# Editing a nanobody against late endosomal/lysosomal adaptor and MAPK and MTOR activator 5 from Oppiidae

Target: MEKQLKDISAEALNNDKVCGFLCVDNNGLCLTASGEANERSSGTVATIASLAQKLDSSNPIVSIESDKRQILIKTTKDITTAIYKSC

Starting nanobody, numbered sequentially like the target: QVQLVETGGGLVQAGGSLRLSCATSGFPIDLVDMGWYRQAPGKERELVASITSDGHTNYADSVKGRFTISRDNAKNTISLEMNSLKPDDTAVYYCNIIAEYDDGFGNWGQGTQVTVSS

Predicted complex (target, then binder):
């Protein structure tokens, strides 16, 4: 078993760690994909953000939660970001 | 592309103070926890302070009571106020997202050198 105890402090165990993120432009083009995020999701993420804006024009945060992860989606200045947590 | 730029380091005498700043771009920080890390020569990078998206703070025991982390989501920045500095605080200081992976998504900045003389 790989042990990296010195690389992870006890304080890090109390944080909501990011395991991936995806940034897409307003055409759905992937600008960056890191960690557990998959650039193939870019169009889907952009579509979810667009539909959320039609439902709530105040620039909502979309939270998608399942047993194994949370994905937060928000648009800022024509860049849509998906944050992957709780992997 | 995410960029992290650390500033505010320098040479100070033991007992002195410094304020570090981290400007982030390409990624809004308002949804994530952020941290200050430090790395001395020949040592592993260690998390010294963290702040949650809603402002809750945590500190390594070695800096508790001396360091204060803060965030300004509107400016997309975090800061580290360091007081009562000790020679053992000498390191390059980095900010980053609190991430599951050790490589910080390859986003590590150049860091800012803090040197505390006795």
């Amino acid at each position: 078993m790989e042990k990296q105890l010195k690389d992870i402090s006890a304080e890090a165990l109390n944080n909501d760690k990011v395991c991936g993120f995806l940034c897409v432009d307003n055409n759905g083009l992937c600008l960056t994909a890191s960690g557990e995020a998959n650039e193939r999701s870019s169009g889907t993420v952009a579509t979810i953000a667009s539909l959320a804006q039609k439902l709530d024009s105040s620039n909502p945060i979309v939270s998608i939660e399942s047993d194994k992860r949370q994905i937060l989606i928000k648009t800022t200045k024509d860049i849509t970001t998906a944050i992957y947590k709780s992997c | 592309q995410v960029q992290l730029v650390e500033t505010g380091g320098g040479l100070v005498q033991a007992g002195g103070s410094l304020r570090l700043s981290c400007a982030t771009s390409g990624f809004p920080i308002d949804l994530v926890d952020m941290g200050w890390y430090r790395q001395a020569p020949g040592k592993e990078r260690e998390l010294v302070a963290s702040i949650t998206s809603d402002g809750h703070t945590n500190y390594a025991d070695s800096v508790k009571g001396r360091f204060t982390i803060s965030r300004d989501n509107a400016k997309n920045t975090i800061s580290l106020e360091m007081n009562s500095l000790k020679p053992d605080d000498t390191a390059v200081y980095y900010c980053n997202i609190i991430a599951e992976y050790d490589d910080g998504f390859g986003n590590w900045g150049q860091g800012t050198q803090v040197t505390v003389s006795s």

All structures and outcomes here come from computation, not measurement.

## Step 1

Does T52Y+F105P increase, decrease or preserve predicted binding relative to the template, the best design so far?

Result: Decreased, and the template stays. Binder Thr52 in CDR2 only grazes target Asn15, whereas Phe105 in CDR3 lies against target Val18 to Phe21, Ser34 and Gly35. The variant has no reliable pose. Losing that broad aromatic contact is a plausible cause, though neither edit is tested alone.

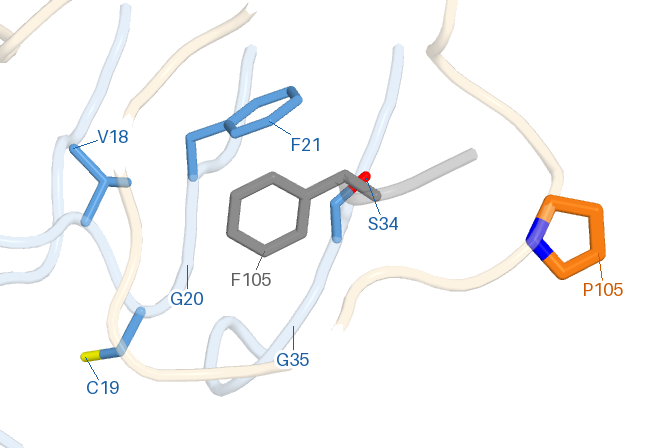
F105P overlaid on the earlier pose, with the old side chain gray, the new one orange, and target Val18 to Phe21, Ser34 and Gly35 blue. Only one of the repeated predictions is pictured each time, with dashes for its possible hydrogen bonds; the discussion ignores those that don't recur across predictions.

## Step 2

How does Y59F+I98F affect recognition of the target?

Result: Predicted recognition suffers badly, and both edits are dropped. Binder Tyr59 in CDR2 has no steady contact, but Ile98 in CDR3 touches target Asn15 and forms a backbone hydrogen bond with target Val18. No dependable pose emerges. A bulky ring at 98 might disturb that pairing.

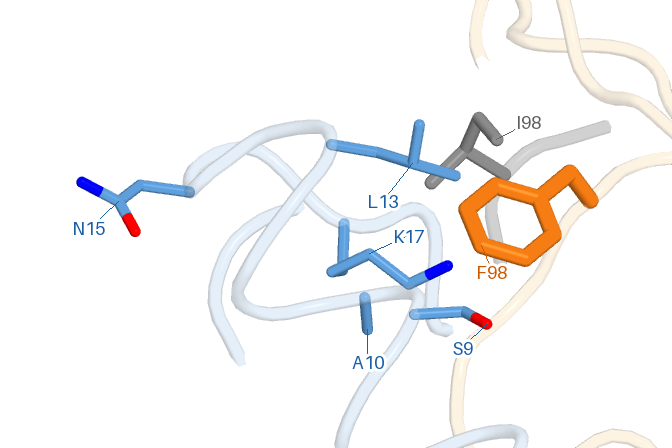
I98F with target Ser9, Leu13, Asn15 and Lys17.

## Step 3

Does L31M+I97G retain, exceed or fall short of the template's predicted binding?

Result: It falls far short and is discarded. Binder Leu31 in CDR1 nestles against target Ile61, Leu72 and Ile83, while Ile97 in CDR3 meets target Val18 and Phe21. The variant cannot be placed confidently. Flexible methionine and side-chain-free glycine could each loosen this hydrophobic packing.

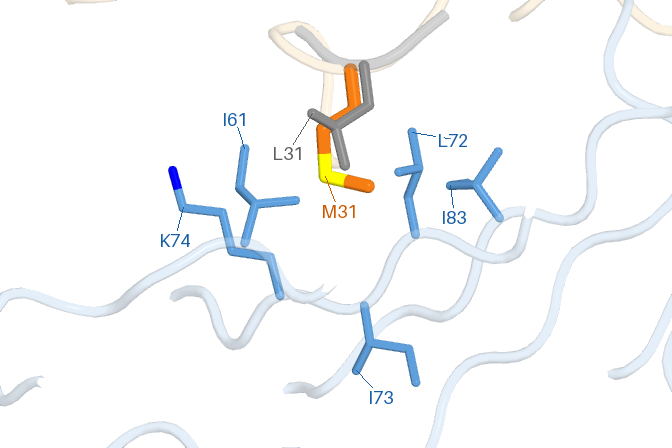
L31M with target Ile61, Leu72, Lys74 and Ile83.

## Step 4

Is Y59K predicted to be a stronger binder?

Result: Yes, and it becomes the template. Neither tyrosine nor lysine at this CDR2 position touches the target steadily. Elsewhere, binder Pro28 gains contact with target Thr76, and binder Tyr101 with target Val18. The benefit appears indirect, and the contacts do not reveal how lysine brings it about.

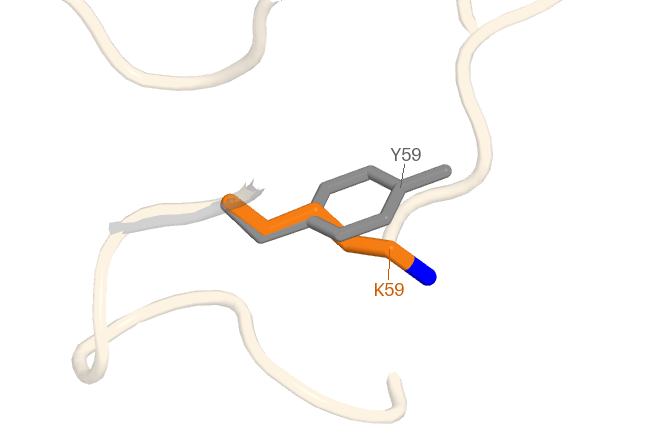
Y59K with the old binder overlaid on the new pose and no target residue near enough to draw.

## Step 5

Should F27I+A99Y bind worse than the template?

Result: Yes, much worse in the prediction, so it is set aside. At binder position 27 in CDR1, isoleucine barely reaches the target Phe21 that phenylalanine rests against. At 99 in CDR3, tyrosine touches target Val18 just as alanine does. The pose shifts, and binder Leu31 loses target Ile83. Lost ring packing, added bulk or both may be responsible.

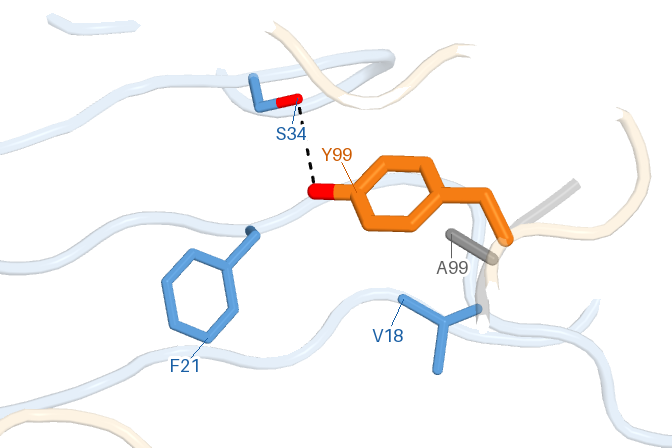
A99Y with target Val18, Phe21 and Ser34.

## Step 6

Is predicted binding increased, decreased or unchanged by D33Y?

Result: Sharply decreased, and the template stands. Binder Asp33 in CDR1 bonds to target Asn15 and Asp16 in the starting design but has no steady contact in the current template. Tyrosine leaves no trustworthy pose, perhaps because its ring needs more room than this site offers.

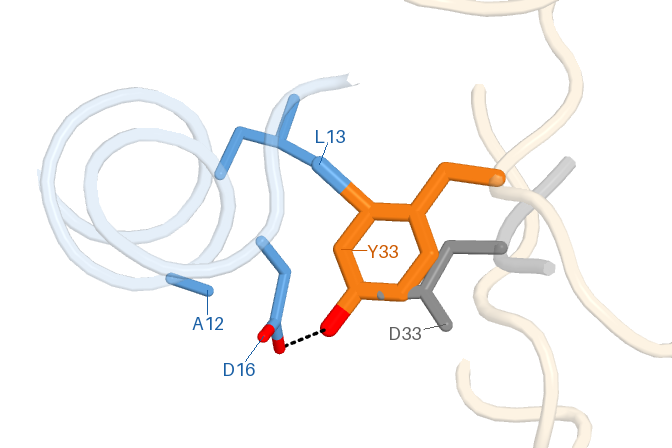
D33Y with target Ala12, Leu13 and Asp16.

## Step 7

What does Y101F do to recognition?

Result: Modelled recognition suffers greatly, and tyrosine stays. Binder Tyr101 in CDR3 covers target Val18 to Gly20, Ser34 and Gly35, and hydrogen-bonds to that serine. Phenylalanine lacks only the hydroxyl, yet yields no convincing pose. This suggests that the site needs a polar anchor as well as a ring.

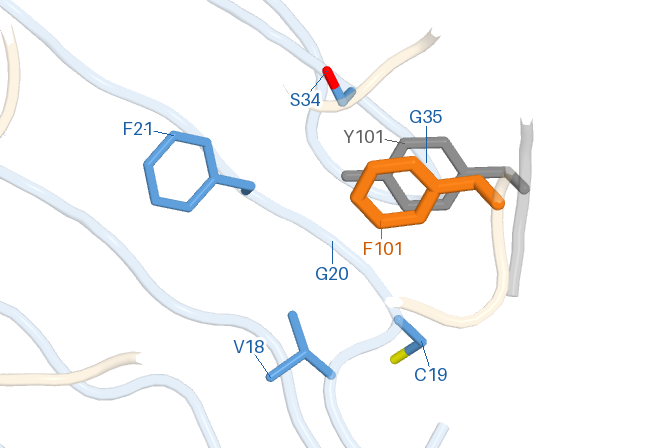
Y101F with target Val18 to Phe21, Ser34 and Gly35.

## Step 8

Does I98V match, surpass or trail the template in predicted binding?

Result: It trails by a wide margin and is dropped. Binder Ile98 only brushes target Val18 in this template, yet trimming one carbon leaves the pose uncertain. So light a contact does not explain the loss. Together with step 2, it hints that isoleucine's particular shape supports CDR3.

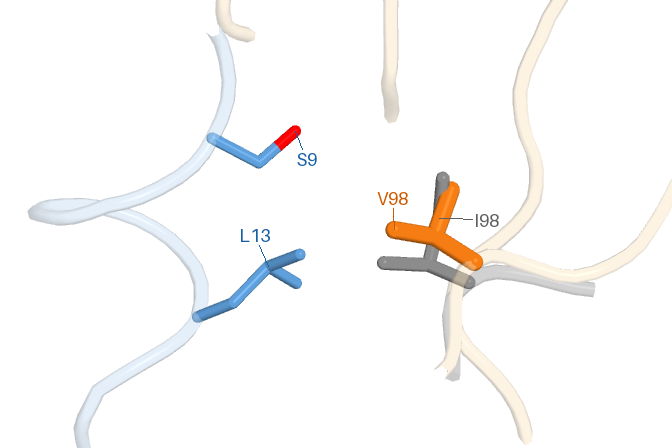
I98V with target Ser9 and Leu13.

## Step 9

Is G26P+G106Y expected to bind more strongly?

Result: No, more weakly, so neither edit is kept. Binder Gly26 in CDR1 skims target Ile79, while proline packs against both Ile79 and Cys23. In CDR3, Tyr106 loses glycine's faint contact with target Thr32 and Ser34. Binder Tyr101 also loses target Val18 and its bond to Ser34, which may outweigh the new packing.

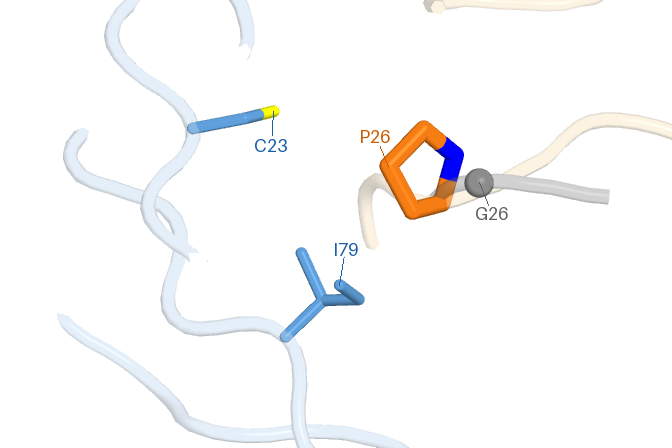
G26P with target Cys23 and Ile79.

## Step 10

Would F27H+G106A be expected to bind worse than the template?

Result: Yes, far worse, and the template remains. Binder Phe27 rests on target Phe21, and Gly106 grazes target Thr32 and Ser34. The variant finds no reliable pose. Polar histidine may suit the hydrophobic partner poorly, or the loop may need glycine at 106; the pair cannot separate these explanations.

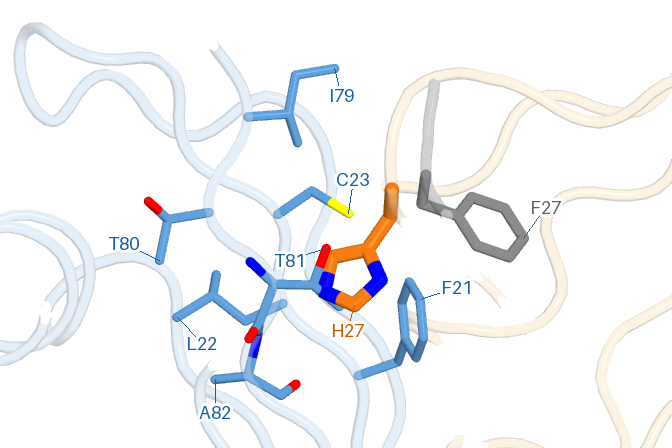
F27H overlaid on the earlier pose, with target Phe21, Cys23, Ile79 and Thr81.

## Step 11

Does D33S+N58G raise, lower or preserve predicted binding?

Result: It raises it, giving a new template. Where binder Asp33 has no steady partner, Ser33 hydrogen-bonds to target Asp16. In CDR2, Asn58 grazes target Ala12, and Gly58 grazes target Ser9. Binder Ser50 and Thr52 now reach target Leu13, and Thr52 also meets Ala12. A small, neutral hydrogen-bond donor plausibly suits Asp16 better than an acid or a large ring, though either edit could contribute.

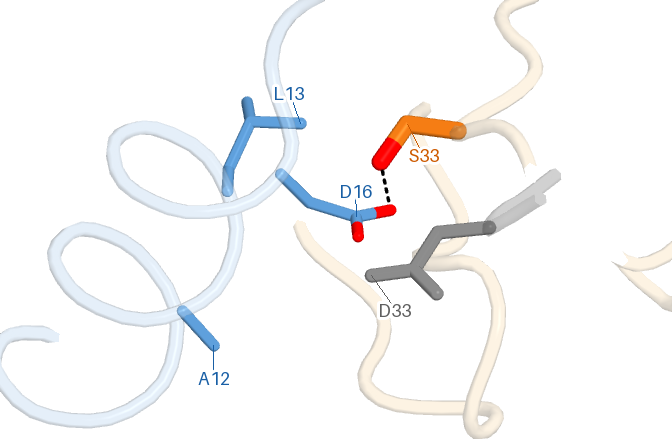
D33S with target Ala12, Leu13 and Asp16.

## Step 12

How well is the target recognised after G104D?

Result: Far less well in the model, so the edit is dropped. Binder Gly104 in CDR3 makes a backbone hydrogen bond to target Ser34, which aspartate barely touches. Binder Asp61 and Lys64 also lose their salt bridges to target Lys6 and Glu2. The charged side chain may unsettle the loop and, through it, the wider interface.

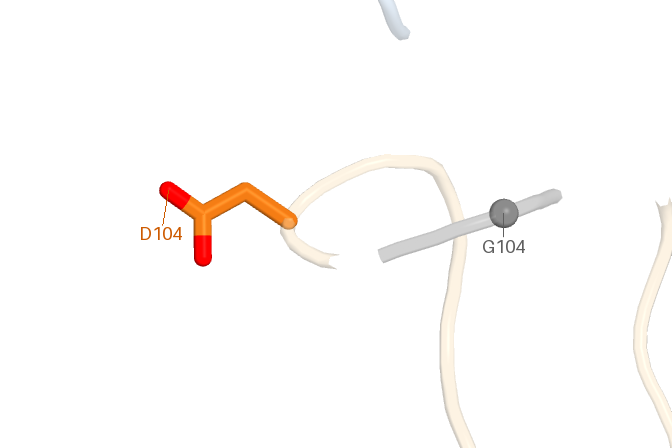
G104D with the old binder overlaid on the new pose and no target residue within drawing range.

## Step 13

Does V32K retain, exceed or fall short of the template's expected binding?

Result: It falls far short, and valine stays. Binder Val32 in CDR1 sits against target Val18 and Ile83. Lysine gives no credible pose, probably because a long, charged side chain is costly to bury between hydrophobic residues.

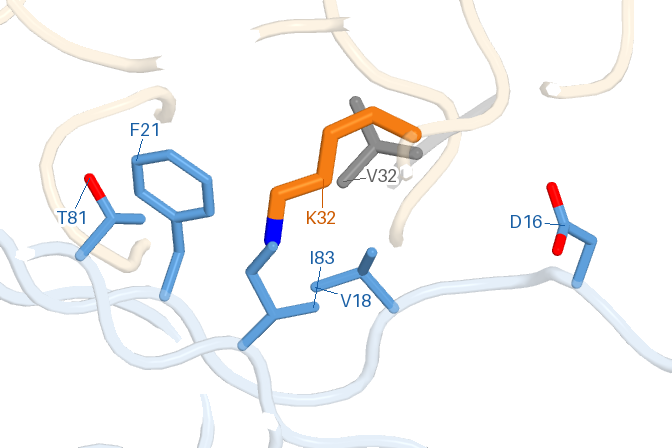
V32K overlaid on the earlier pose, with target Asp16, Val18, Phe21 and Ile83.

## Step 14

Is S50V a stronger binder in the prediction?

Result: No, it binds about as well, so the template is unchanged. Binder Ser50 in CDR2 touches target Leu13, and valine adds target Leu5 and Ile8. Meanwhile, binder Thr52 loses target Asp16, and binder Lys64 loses its salt bridge to target Glu2. These gains and losses may cancel.

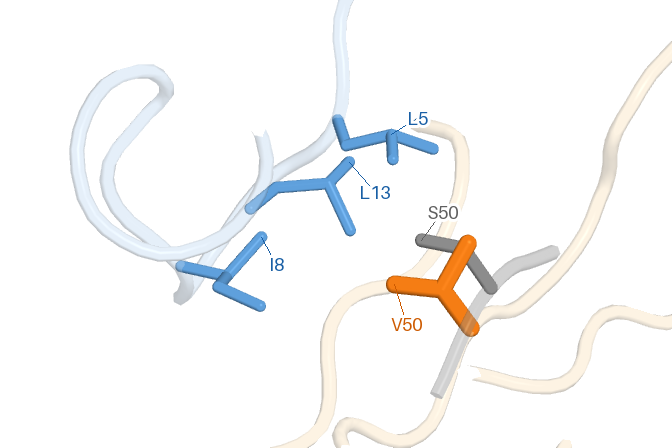
S50V with target Leu5, Ile8 and Leu13.

## Step 15

Should D30E+G104P bind worse than the template?

Result: No, it is predicted to bind better and becomes the template. In CDR1, binder Glu30 packs against target Lys74, replacing aspartate's salt bridge. Binder Pro104 keeps the backbone bond to target Ser34 that Asp104 loses. Binder Tyr101 gains a hydrogen bond to the backbone of target Phe21, and binder Val2 and Pro28 reach target Phe21 and Thr81, respectively. Proline may steady CDR3, but neither edit can be credited alone.

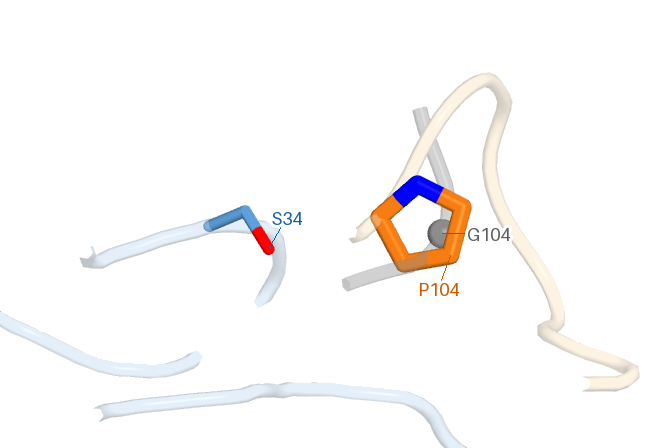
G104P with target Ser34.

## Step 16

Is predicted binding higher, lower or unchanged with P28Y?

Result: Much lower, and proline stays. Binder Pro28 in CDR1 rests on target Thr81, while tyrosine lies against target Lys74 and Thr76 instead. Binder Lys64 also comes near target Lys6, pairing like charges. That repulsion and the loss of proline's rigidity could both contribute.

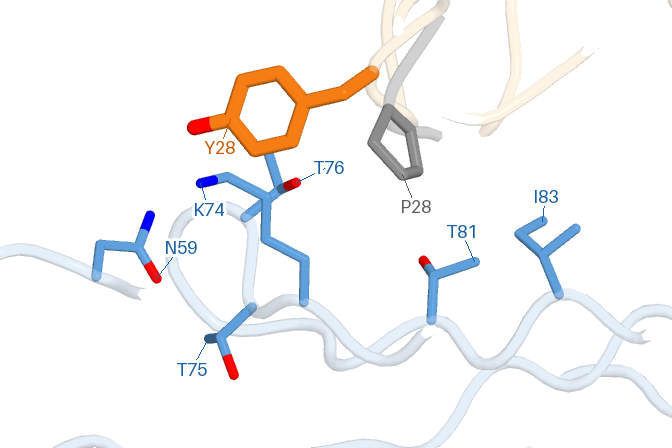
P28Y with target Lys74, Thr76, Thr81 and Ile83.

## Step 17

What effect does F27Y+F105L have on recognition?

Result: Predicted recognition suffers, and both edits are left behind. Binder Tyr27 and Leu105 both keep their predecessors' contact with target Phe21, and Tyr27 adds target Thr81. Binder Ile97 gains contact with target Phe21 as binder Val2 loses it. Such modest rearrangements do not clearly explain the decline.

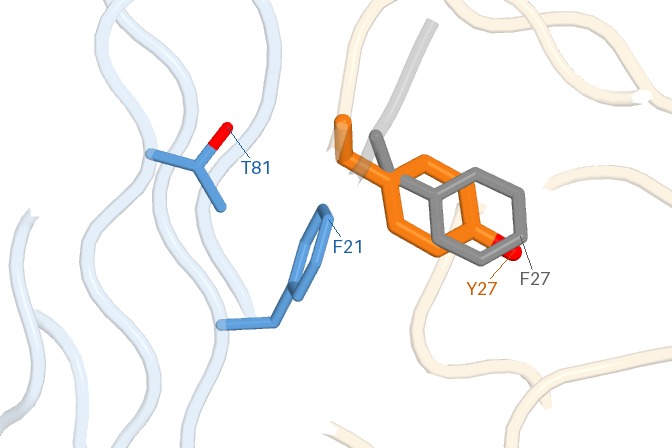
F27Y with target Phe21 and Thr81.

## Step 18

Does T52D equal, exceed or fall below the template's modelled binding?

Result: It falls below and is not kept. Binder Thr52 touches target Ala12, Leu13 and Asp16, but aspartate retains only Asp16. Binder Ser50 and His56 also lose target Leu13 and Ala12, respectively. An acid is probably a poor fit beside these nonpolar residues and another acid.

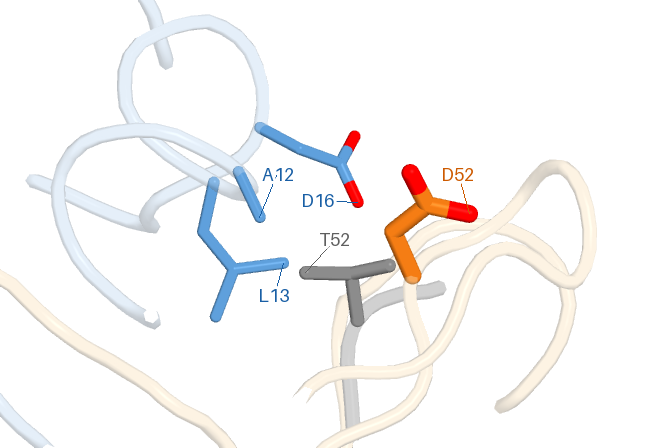
T52D with target Ala12, Leu13 and Asp16.

## What this target wants

The best design comes from step 15. It carries D30E+D33S+N58G+Y59K+G104P, has a confidently modelled interface, and is predicted to bind far better than the start.

Final sequence: QVQLVETGGGLVQAGGSLRLSCATSGFPIELVSMGWYRQAPGKERELVASITSDGHTGKADSVKGRFTISRDNAKNTISLEMNSLKPDDTAVYYCNIIAEYDDPFGNWGQGTQVTVSS

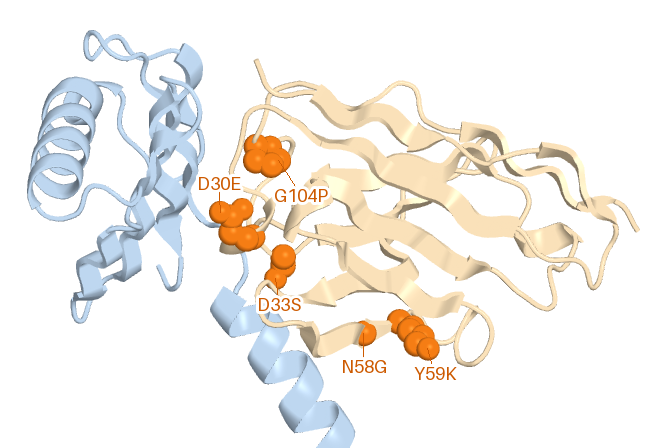
The final complex, with the target pale blue, the binder pale orange and side chains that differ from the start as orange spheres.

The predictions favor hydrophobic side chains over the target's strands: binder Phe27 and Phe105 against target Phe21, binder Leu31 and Val32 against target Ile83 and its neighbours, and binder Ile97 against target Val18. In CDR3, they favor Ile98, which with Glu100 pairs backbone to backbone with target Val18, and Tyr101 with its hydroxyl intact. Binder Pro104 preserves a backbone bond to target Ser34.

Near target Ala12, Leu13 and Asp16, small, neutral, polar residues such as binder Ser33 and Thr52 fare best. Lys59 helps without a steady contact, while the benefits of Ser33, Gly58, Glu30 and Pro104 are seen only in pairs.

The predictions argue against lysine at binder position 32, aspartate at 52 or 104, and tyrosine at 28 or 33, and against even conservative swaps such as I98V and Y101F. Extra contacts alone do not ensure better predicted binding, especially when existing hydrogen bonds or salt bridges are lost.